# Antibody Fv design against a putative phage recombinase

The target is a putative RecA/RadA family phage recombinase from Chryseobacterium sp. 7, possibly just one domain of it.

Target sequence: MKNYIEKGEFLHTVLEDTVKGGDLVIKEDTIGVAVSDGNGIDLCAIAVEGVFELPKATGVALSQGKKAYFISADKTVTGVASGNTLIGYVWETADATNPVVRVKIG

Starting Fv: VH: QVQLKESGPGLVAPSQSLSITCTVSGFSRTLYVTNWVRQPPGKGLEWLGMIWYNDKKYYNSALKSRLSISKDNSKSQVFLKMNSLHTDDTARYYCARKDTSNSEYWGQGTTLTVSS VL: DIQMTQSPASLSASVGETVTITCRASGNTDKEVAWYQQKQGKSPQLLVYYADELEDGVPSRFSGSGSGTQYSLKINSLQPEDFGSYYCQHNGANSLTFGGGTKLEIK

Computed backbone of the complex, before any changes:
Amino acid sequence: MKNYIEKGEFLHTVLEDTVKGGDLVIKEDTIGVAVSDGNGIDLCAIAVEGVFELPKATGVALSQGKKAYFISADKTVTGVASGNTLIGYVWETADATNPVVRVKIG
Amino acid sequence: QVQLKESGPGLVAPSQSLSITCTVSGFSRTLYVTNWVRQPPGKGLEWLGMIWYNDKKYYNSALKSRLSISKDNSKSQVFLKMNSLHTDDTARYYCARKDTSNSEYWGQGTTLTVSS
Amino acid sequence: DIQMTQSPASLSASVGETVTITCRASGNTDKEVAWYQQKQGKSPQLLVYYADELEDGVPSRFSGSGSGTQYSLKINSLQPEDFGSYYCQHNGANSLTFGGGTKLEIK
Repeated sequence: MKNYIEKGEFLHTVLEDTVKGGDLVIKEDTIGVAVSDGNGIDLCAIAVEGVFELPKATGVALSQGKKAYFISADKTVTGVASGNTLIGYVWETADATNPVVRVKIG
Repeated sequence: QVQLKESGPGLVAPSQSLSITCTVSGFSRTLYVTNWVRQPPGKGLEWLGMIWYNDKKYYNSALKSRLSISKDNSKSQVFLKMNSLHTDDTARYYCARKDTSNSEYWGQGTTLTVSS
Repeated sequence: DIQMTQSPASLSASVGETVTITCRASGNTDKEVAWYQQKQGKSPQLLVYYADELEDGVPSRFSGSGSGTQYSLKINSLQPEDFGSYYCQHNGANSLTFGGGTKLEIK
């Protein structure tokens, strides 16, 4: 293949020092998870494919296979589309008491 | 693995206050919810309240006026306080934590006896 | 606000039998129901969440079902280690409520 470059599993970009490894990151329209802490200077990887364990909104049950949305203000995953960003799909059912949810990105 | 241990006063007089500490040890995640549950002798389970990693708190509505839950992340501890104790508050008190969709941990519980 | 009415309060059965425990909710719980086992002298252990999802490590002879206000826990081919108490739980947005419990005794 003469036009193949790479698998496209990682996007490299500068992340602010408020970003920690494991955080969900939105680069323009691209959804990813930070591989390492940002420092505002060096290129860091964000993983743009995979299943990630992310903070879930309190009191929300999310069933396997449903769309997962991100609440920017809370930095949590919800099932409510309005006002939120689609980030992927719920990988395993998380009931209302679960503090996390596994989400497939990419 | 993650382990939870409750510690408290054991015996308390009526009208006094209770303070129970849940200490978390072992590998633990930063995203969690901790529940407090009690069980009177020979009786069923009663939920008391919960505290989330982001400090959101919820209480059993029947007990809310007497309950306070707090945490100290630097010590890996969660605290239950209950005021105005009655003999009916005699029970085994558990803390339980969920930090993943397939992991829930319970302490062994600690017994509180409210007696004069 | 949601009350969970669990039945029966006690149950005797032989090893190898199939038993069913039920919970009725005072309002629609939208499958936000869990089932717990408590063996004598031990802490409760989660069996089923979201009405019918089996917790990892729980034997497949356990199953949950239900929707709306009616929920059940079924234990197929009862084993001696299944002796103990069982509780349903509604886990809502800002509160949790346990059912009254079912004591399962092995004949």

The site consists mainly of two loops, around K56 to S63 and E92 to P99, with strand residues including E53, P55, V100 and R102. Numbering is sequential along each chain. Binder residues carry VH or VL, and all others belong to the target.

Every structure and binding effect here is a computer prediction, not a measurement. Each step edits the parent sequence, meaning the best design so far, and is compared with it.

## Contacts along the E92 to R102 stretch

Step 1 is VH S101->Y, at a CDR-H3 serine that hydrogen-bonds to E92. The edit is predicted to be beneficial. The tyrosine hydrogen-bonds to the backbone of E92 and T93 and rests against E92, A94 and R102, so its longer reach probably helps. This becomes the parent sequence.

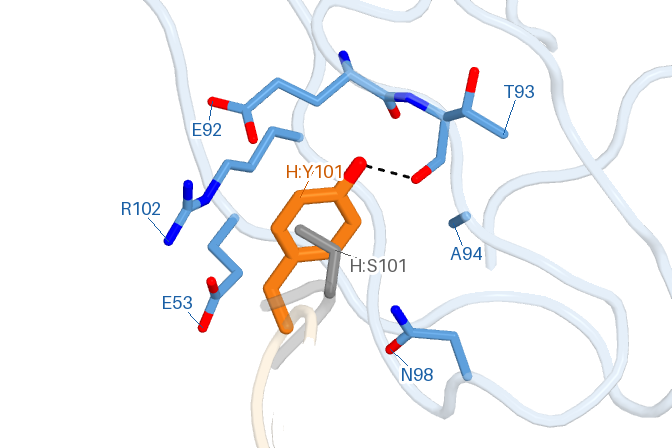
VH S101->Y near E92, T93, A94 and R102, with the old side chain gray, the new one orange and target residues blue. Here and below, any dashes link polar atoms that lie close in one sampled model; a bond that most other predictions lack is treated as absent in the text.

Step 2, VL Y49->K, replaces a framework tyrosine that grazes T93 and D95. The variant ranks far worse and cannot be placed reliably on the target. Such light contacts do not explain this, though the ring may support neighboring loops.

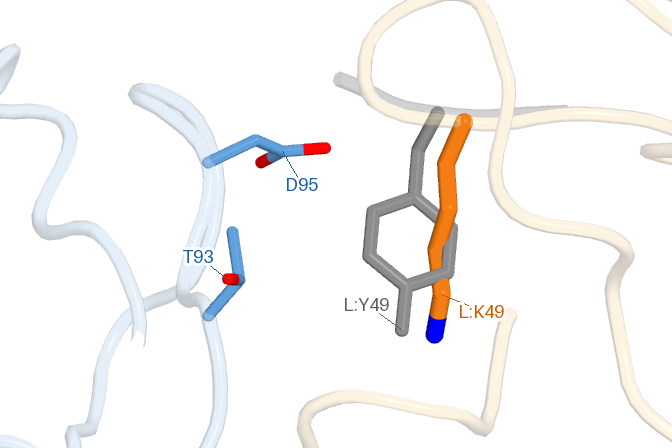
VL Y49->K beside T93 and D95.

Step 3 combines VH L31->Y, VH V33->T and VH Y101->S. The leucine lies against P55 and V100, the valine brushes T97 and P99, and the tyrosine holds the contacts from step 1. The set is predicted to stabilize the complex and is carried forward. VH Y31 covers the same patch, while VH T33 adds a hydrogen bond to the T97 backbone. VH S101 now meets R102 and bonds to E53 through its backbone, and VH M50 reaches T97. The threonine hydroxyl plausibly suits an exposed loop backbone, but no edit is isolated.

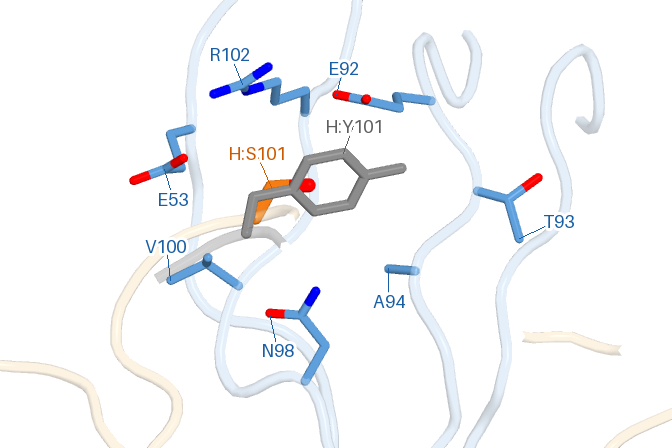
VH Y101->S among E53, E92, T93, A94 and R102.

Step 4 makes VH R29->V, VH Y31->K and VH W52->R. The arginine skims E53, the tyrosine covers P55 and V100, and the tryptophan spans T58, T97, N98 and P99. This is predicted to be strongly deleterious, and no dependable binding mode emerges. Trading two aromatic rings for positive charges may suit these uncharged patches poorly.

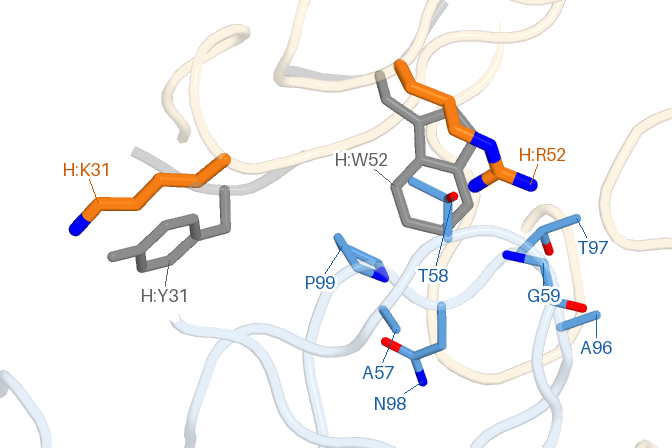
VH W52->R and VH Y31->K overlaid on the parent's pose, near T58, T97, N98 and P99.

Step 5, VH M50->S, shortens a side chain resting on T97. It ranks worse. The serine makes no lasting contact, and VH S101 loses E53 and R102. A small polar residue probably leaves this space underfilled.

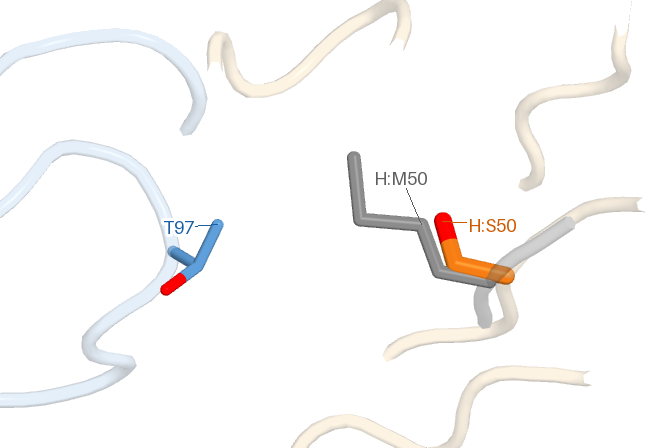
VH M50->S next to T97.

Step 6 brings VH Y31->L, VH T33->V and VL E55->Q. The tyrosine sits on P55 and V100, the threonine bonds to the T97 backbone, and the glutamate has no regular target partner. The combination is predicted to destabilize the complex. The leucine keeps the patch and the glutamine stays clear, but the valine meets P99 and cannot make the hydrogen bond. This fits step 3 in favoring the VH Y31 and VH T33 pair, although the VL edit may contribute.

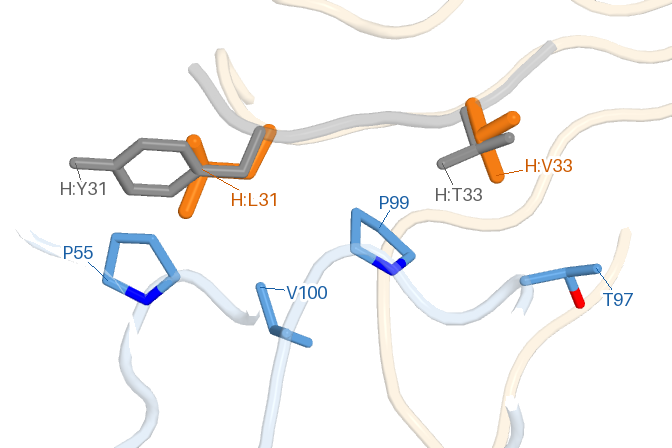
VH Y31->L and VH T33->V with P55, T97, P99 and V100.

## CDR-H3 and the second CDR loops

Step 7 is VH E104->D, at a CDR-H3 residue without a persistent target contact. It ranks far worse. The aspartate also stays off the target, yet nearby contacts shift: VH S101 exchanges E53 and R102 for a backbone bond to N98, and VH W52 loses N98. The shorter side chain may alter how the loop is held.

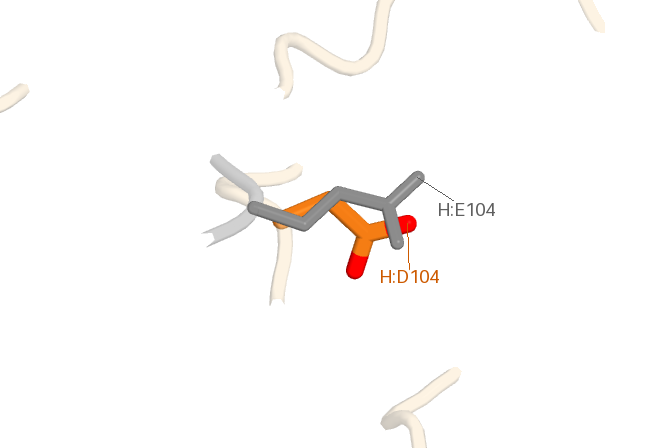
VH E104->D, with no target residue close enough to draw.

Step 8, VH W52->I, removes the ring spanning T58, T97, N98 and P99. The edit is predicted to be neutral, so the parent sequence stays. The isoleucine only grazes T58, but VH T33 picks up P99, VH K98 meets N98, and VL E32 bonds to the A61 backbone. These gains may offset the lost ring.

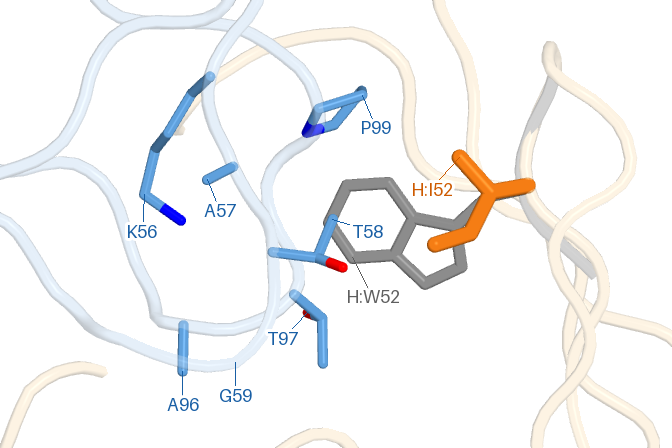
VH W52->I near T58, T97 and P99.

Step 9, VL Y50->F, takes the hydroxyl off a ring lying against A61 and T93. It ranks about the same and is not kept. Phenylalanine preserves both contacts, suggesting that the hydroxyl adds little.

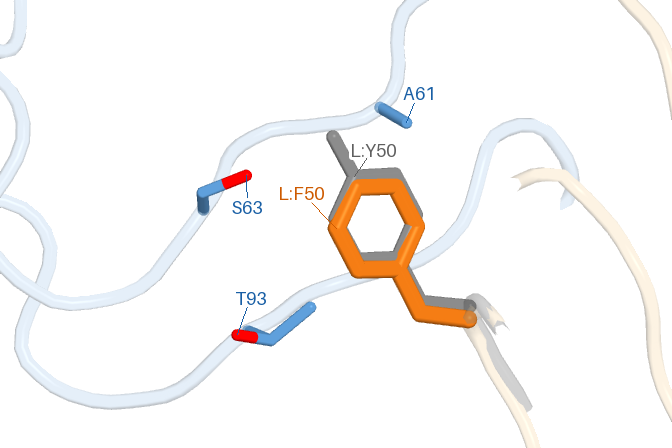
VL Y50->F with A61, S63 and T93.

Step 10 joins VH Y32->P, VH N54->G, VH S101->A and VL Y50->F. The first two old residues lightly touch P99 and T58, respectively. The serine contacts E53 and R102, and the VL tyrosine meets A61 and T93. The set is predicted to be strongly deleterious, leaving the Fv's placement uncertain. Since the VL edit alone is neutral, suspicion falls on the VH edits, where proline and glycine could distort their loops.

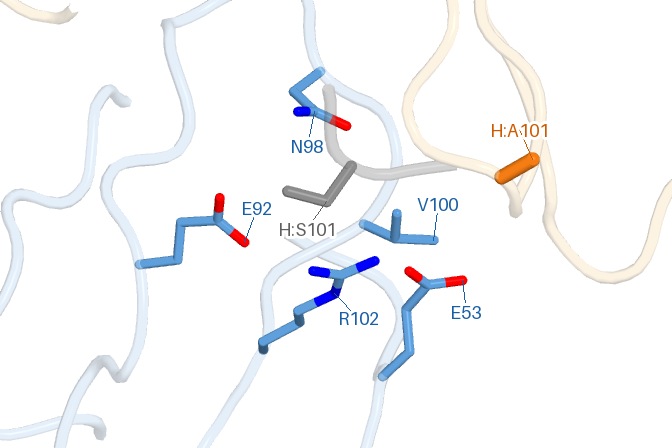
VH S101->A overlaid on the parent's pose, near E53, V100 and R102.

## The D95 and E53 sides of the site

Step 11 makes VH S101->M, VL N91->E and VL A93->G. The serine engages E53 and R102, the asparagine brushes D95, A96 and T97, and the alanine rests on G59. The result ranks worse. The methionine spreads over E92, A94 and V100 to R102, but the glutamate lands near D95 and the glycine hardly reaches G59. Repulsion between the acids may outweigh the added packing.

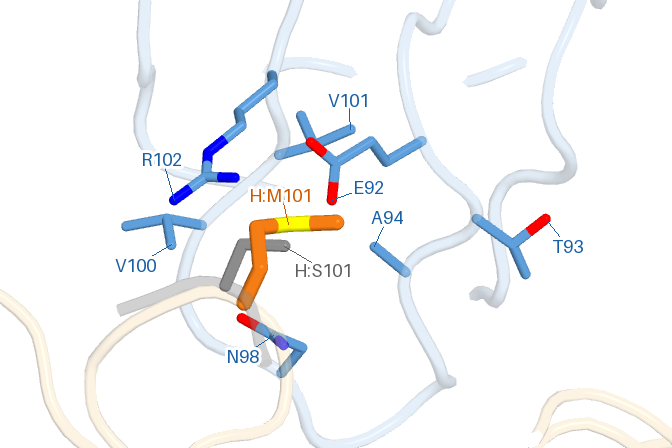
VH S101->M against E92, A94, V100, V101 and R102.

In step 12 the edits are VH R29->N, VH K56->N and VH T100->I. The arginine skims E53, the lysine lies along T58, and the threonine grazes E53, N98 and V100. Together they are predicted to destabilize the complex greatly. Neither asparagine holds a target contact, and the isoleucine presses against E53. Removing a positive charge near this acid while crowding it with hydrocarbon is a plausible cause.

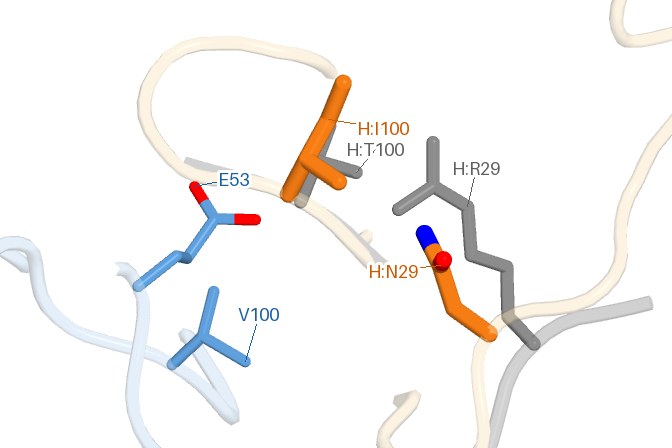
VH T100->I and VH R29->N around E53 and V100.

Step 13 combines VH M50->L, VH S103->A, VL E32->D and VL E53->N. The methionine rests on T97, and the serine has no lasting contact. VL E32 grazes A61, while VL E53 touches and hydrogen-bonds to T93. The set is predicted to be beneficial and becomes the parent sequence. The new residues do little directly: the leucine brushes T97, the alanine stays clear, the aspartate skims A61 and A96, and the asparagine meets T93 without the bond. However, VH T100 gains a hydrogen bond to target E53, and VH N102 gains one to the T93 backbone. CDR-H3 may be better seated, though no single edit can be credited.

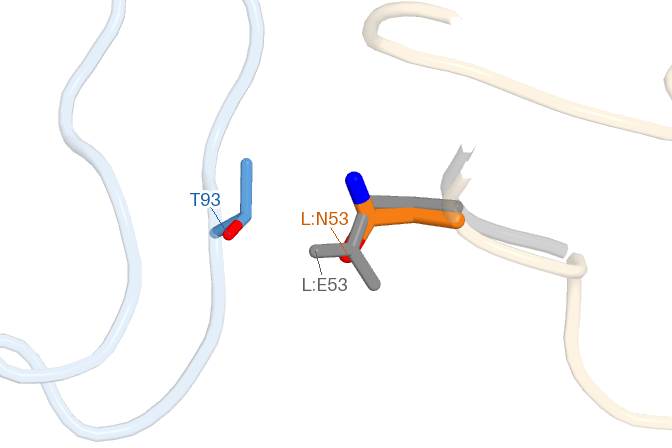
VL E53->N beside T93.

Step 14 introduces VH Y32->S, VH T100->S, VH S101->P and VL D32->Q. The tyrosine brushes P99, the threonine bonds to E53, the serine contacts E53 and R102, and the aspartate skims A61 and A96. The variant ranks worse. VH S32 still grazes P99 and VL Q32 meets A61, but VH S100 turns to N98 and VH P101 to V100. Losing both bonds to E53, and that of VH N102 to T93, probably contributes.

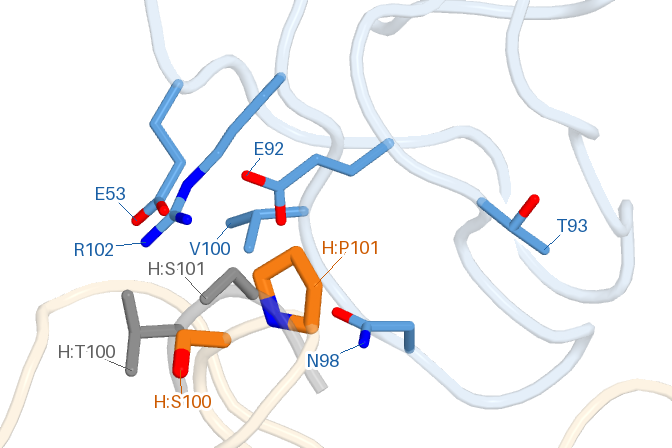
VH S101->P and VH T100->S near E53, N98, V100 and R102.

## Around T58, T93 and T97

Step 15 makes VH W52->I, VH T100->R, VL N53->K and VL L96->M. The tryptophan covers T58 and T97 to P99, the threonine bonds to E53, the asparagine meets T93, and the leucine grazes T97. This is predicted to be highly deleterious. The isoleucine retains only T58, the lysine and methionine rest on T93 and T97, and VH T33 and VH N102 lose their bonds to the target backbone. The arginine ends up near R102. With the isoleucine neutral in an earlier background, charge repulsion is a reasonable suspect.

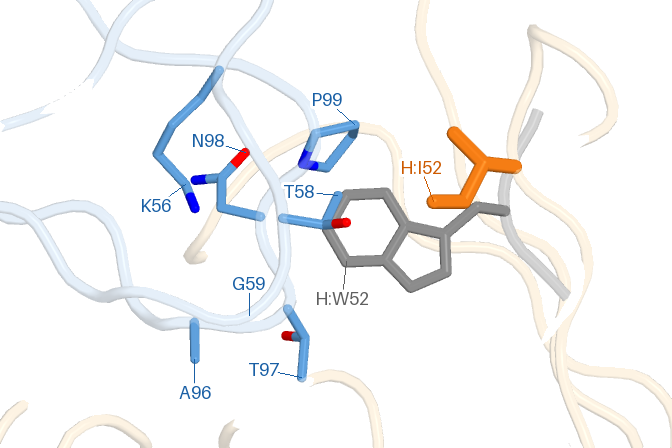
VH W52->I near T58, T97, N98 and P99.

Step 16 comprises VH R29->H, VH L50->M, VH A103->S and VL N53->K. In the parent sequence, the arginine forms a salt bridge with E53, the leucine brushes T97, the alanine stays clear, and the asparagine meets T93. The design ranks worse. The histidine and serine hold no contact, while the methionine and lysine only graze T97 and T93. The salt bridge and both hydrogen bonds gained in step 13 disappear, which may account for the decline.

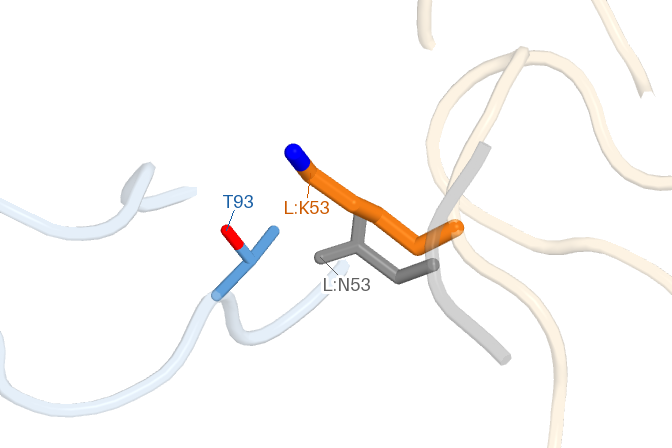
VL N53->K next to T93.

Step 17 is VH W52->R alone, replacing the ring over T58, T97, N98 and P99. It is predicted to destabilize the complex severely, and no trustworthy pose is found. Since isoleucine is tolerated, the likely problem is a long, charged side chain on an uncharged surface. This edit could also be enough to explain step 4.

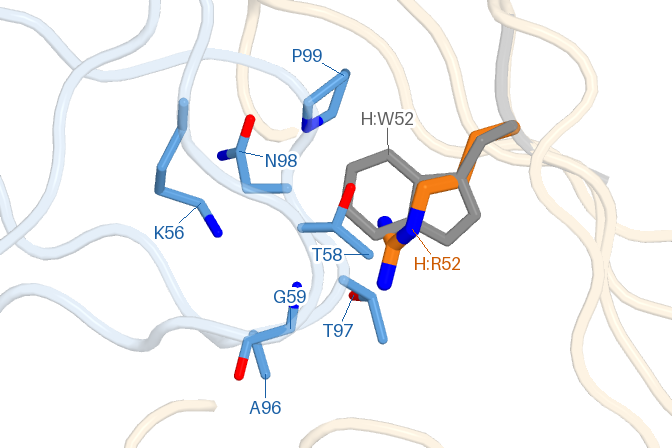
VH W52->R with T58, T97, N98 and P99.

## The resulting interface

The best design comes from step 13. It ranks far better than the start, with a moderately confident predicted interface.

Final Fv: VH: QVQLKESGPGLVAPSQSLSITCTVSGFSRTYYTTNWVRQPPGKGLEWLGLIWYNDKKYYNSALKSRLSISKDNSKSQVFLKMNSLHTDDTARYYCARKDTSNAEYWGQGTTLTVSS VL: DIQMTQSPASLSASVGETVTITCRASGNTDKDVAWYQQKQGKSPQLLVYYADNLEDGVPSRFSGSGSGTQYSLKINSLQPEDFGSYYCQHNGANSLTFGGGTKLEIK

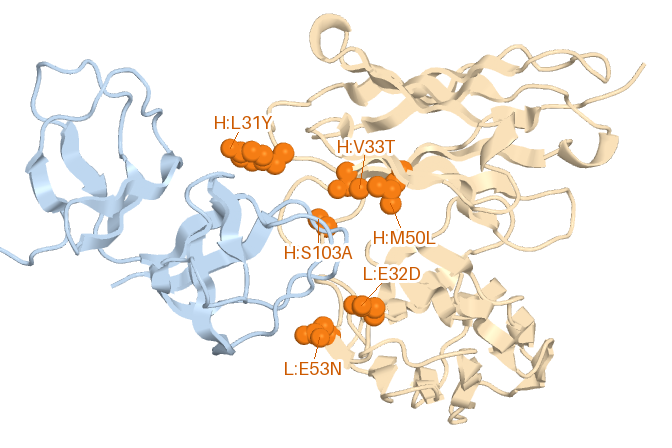
The final complex, with the target pale blue, the binder pale orange and side chains that differ from the start as orange spheres.

The predictions favor a nonpolar center ringed by polar contacts. VH 52 suits tryptophan or isoleucine by T58, VH 50 leucine or methionine by T97, and VL 50 an aromatic ring on A61 and T93. Tyrosine at VH 31, over P55 and V100, is favored together with threonine at VH 33, which bonds to the T97 backbone.

In the best model, target E53 takes a salt bridge from VH R29 and hydrogen bonds from VH T100 and the VH S101 backbone. VH K98 and VL N91 engage D95 and T97, while VH N102 bonds to T93 and N98.

Single edits argue against arginine at VH 52, serine at VH 50, lysine in place of VL Y49, and shortening VH E104, even though it lies off the target. Combined edits suggest, less firmly, avoiding an acid near D95, a positive charge near R102, and the loss of polar partners for E53.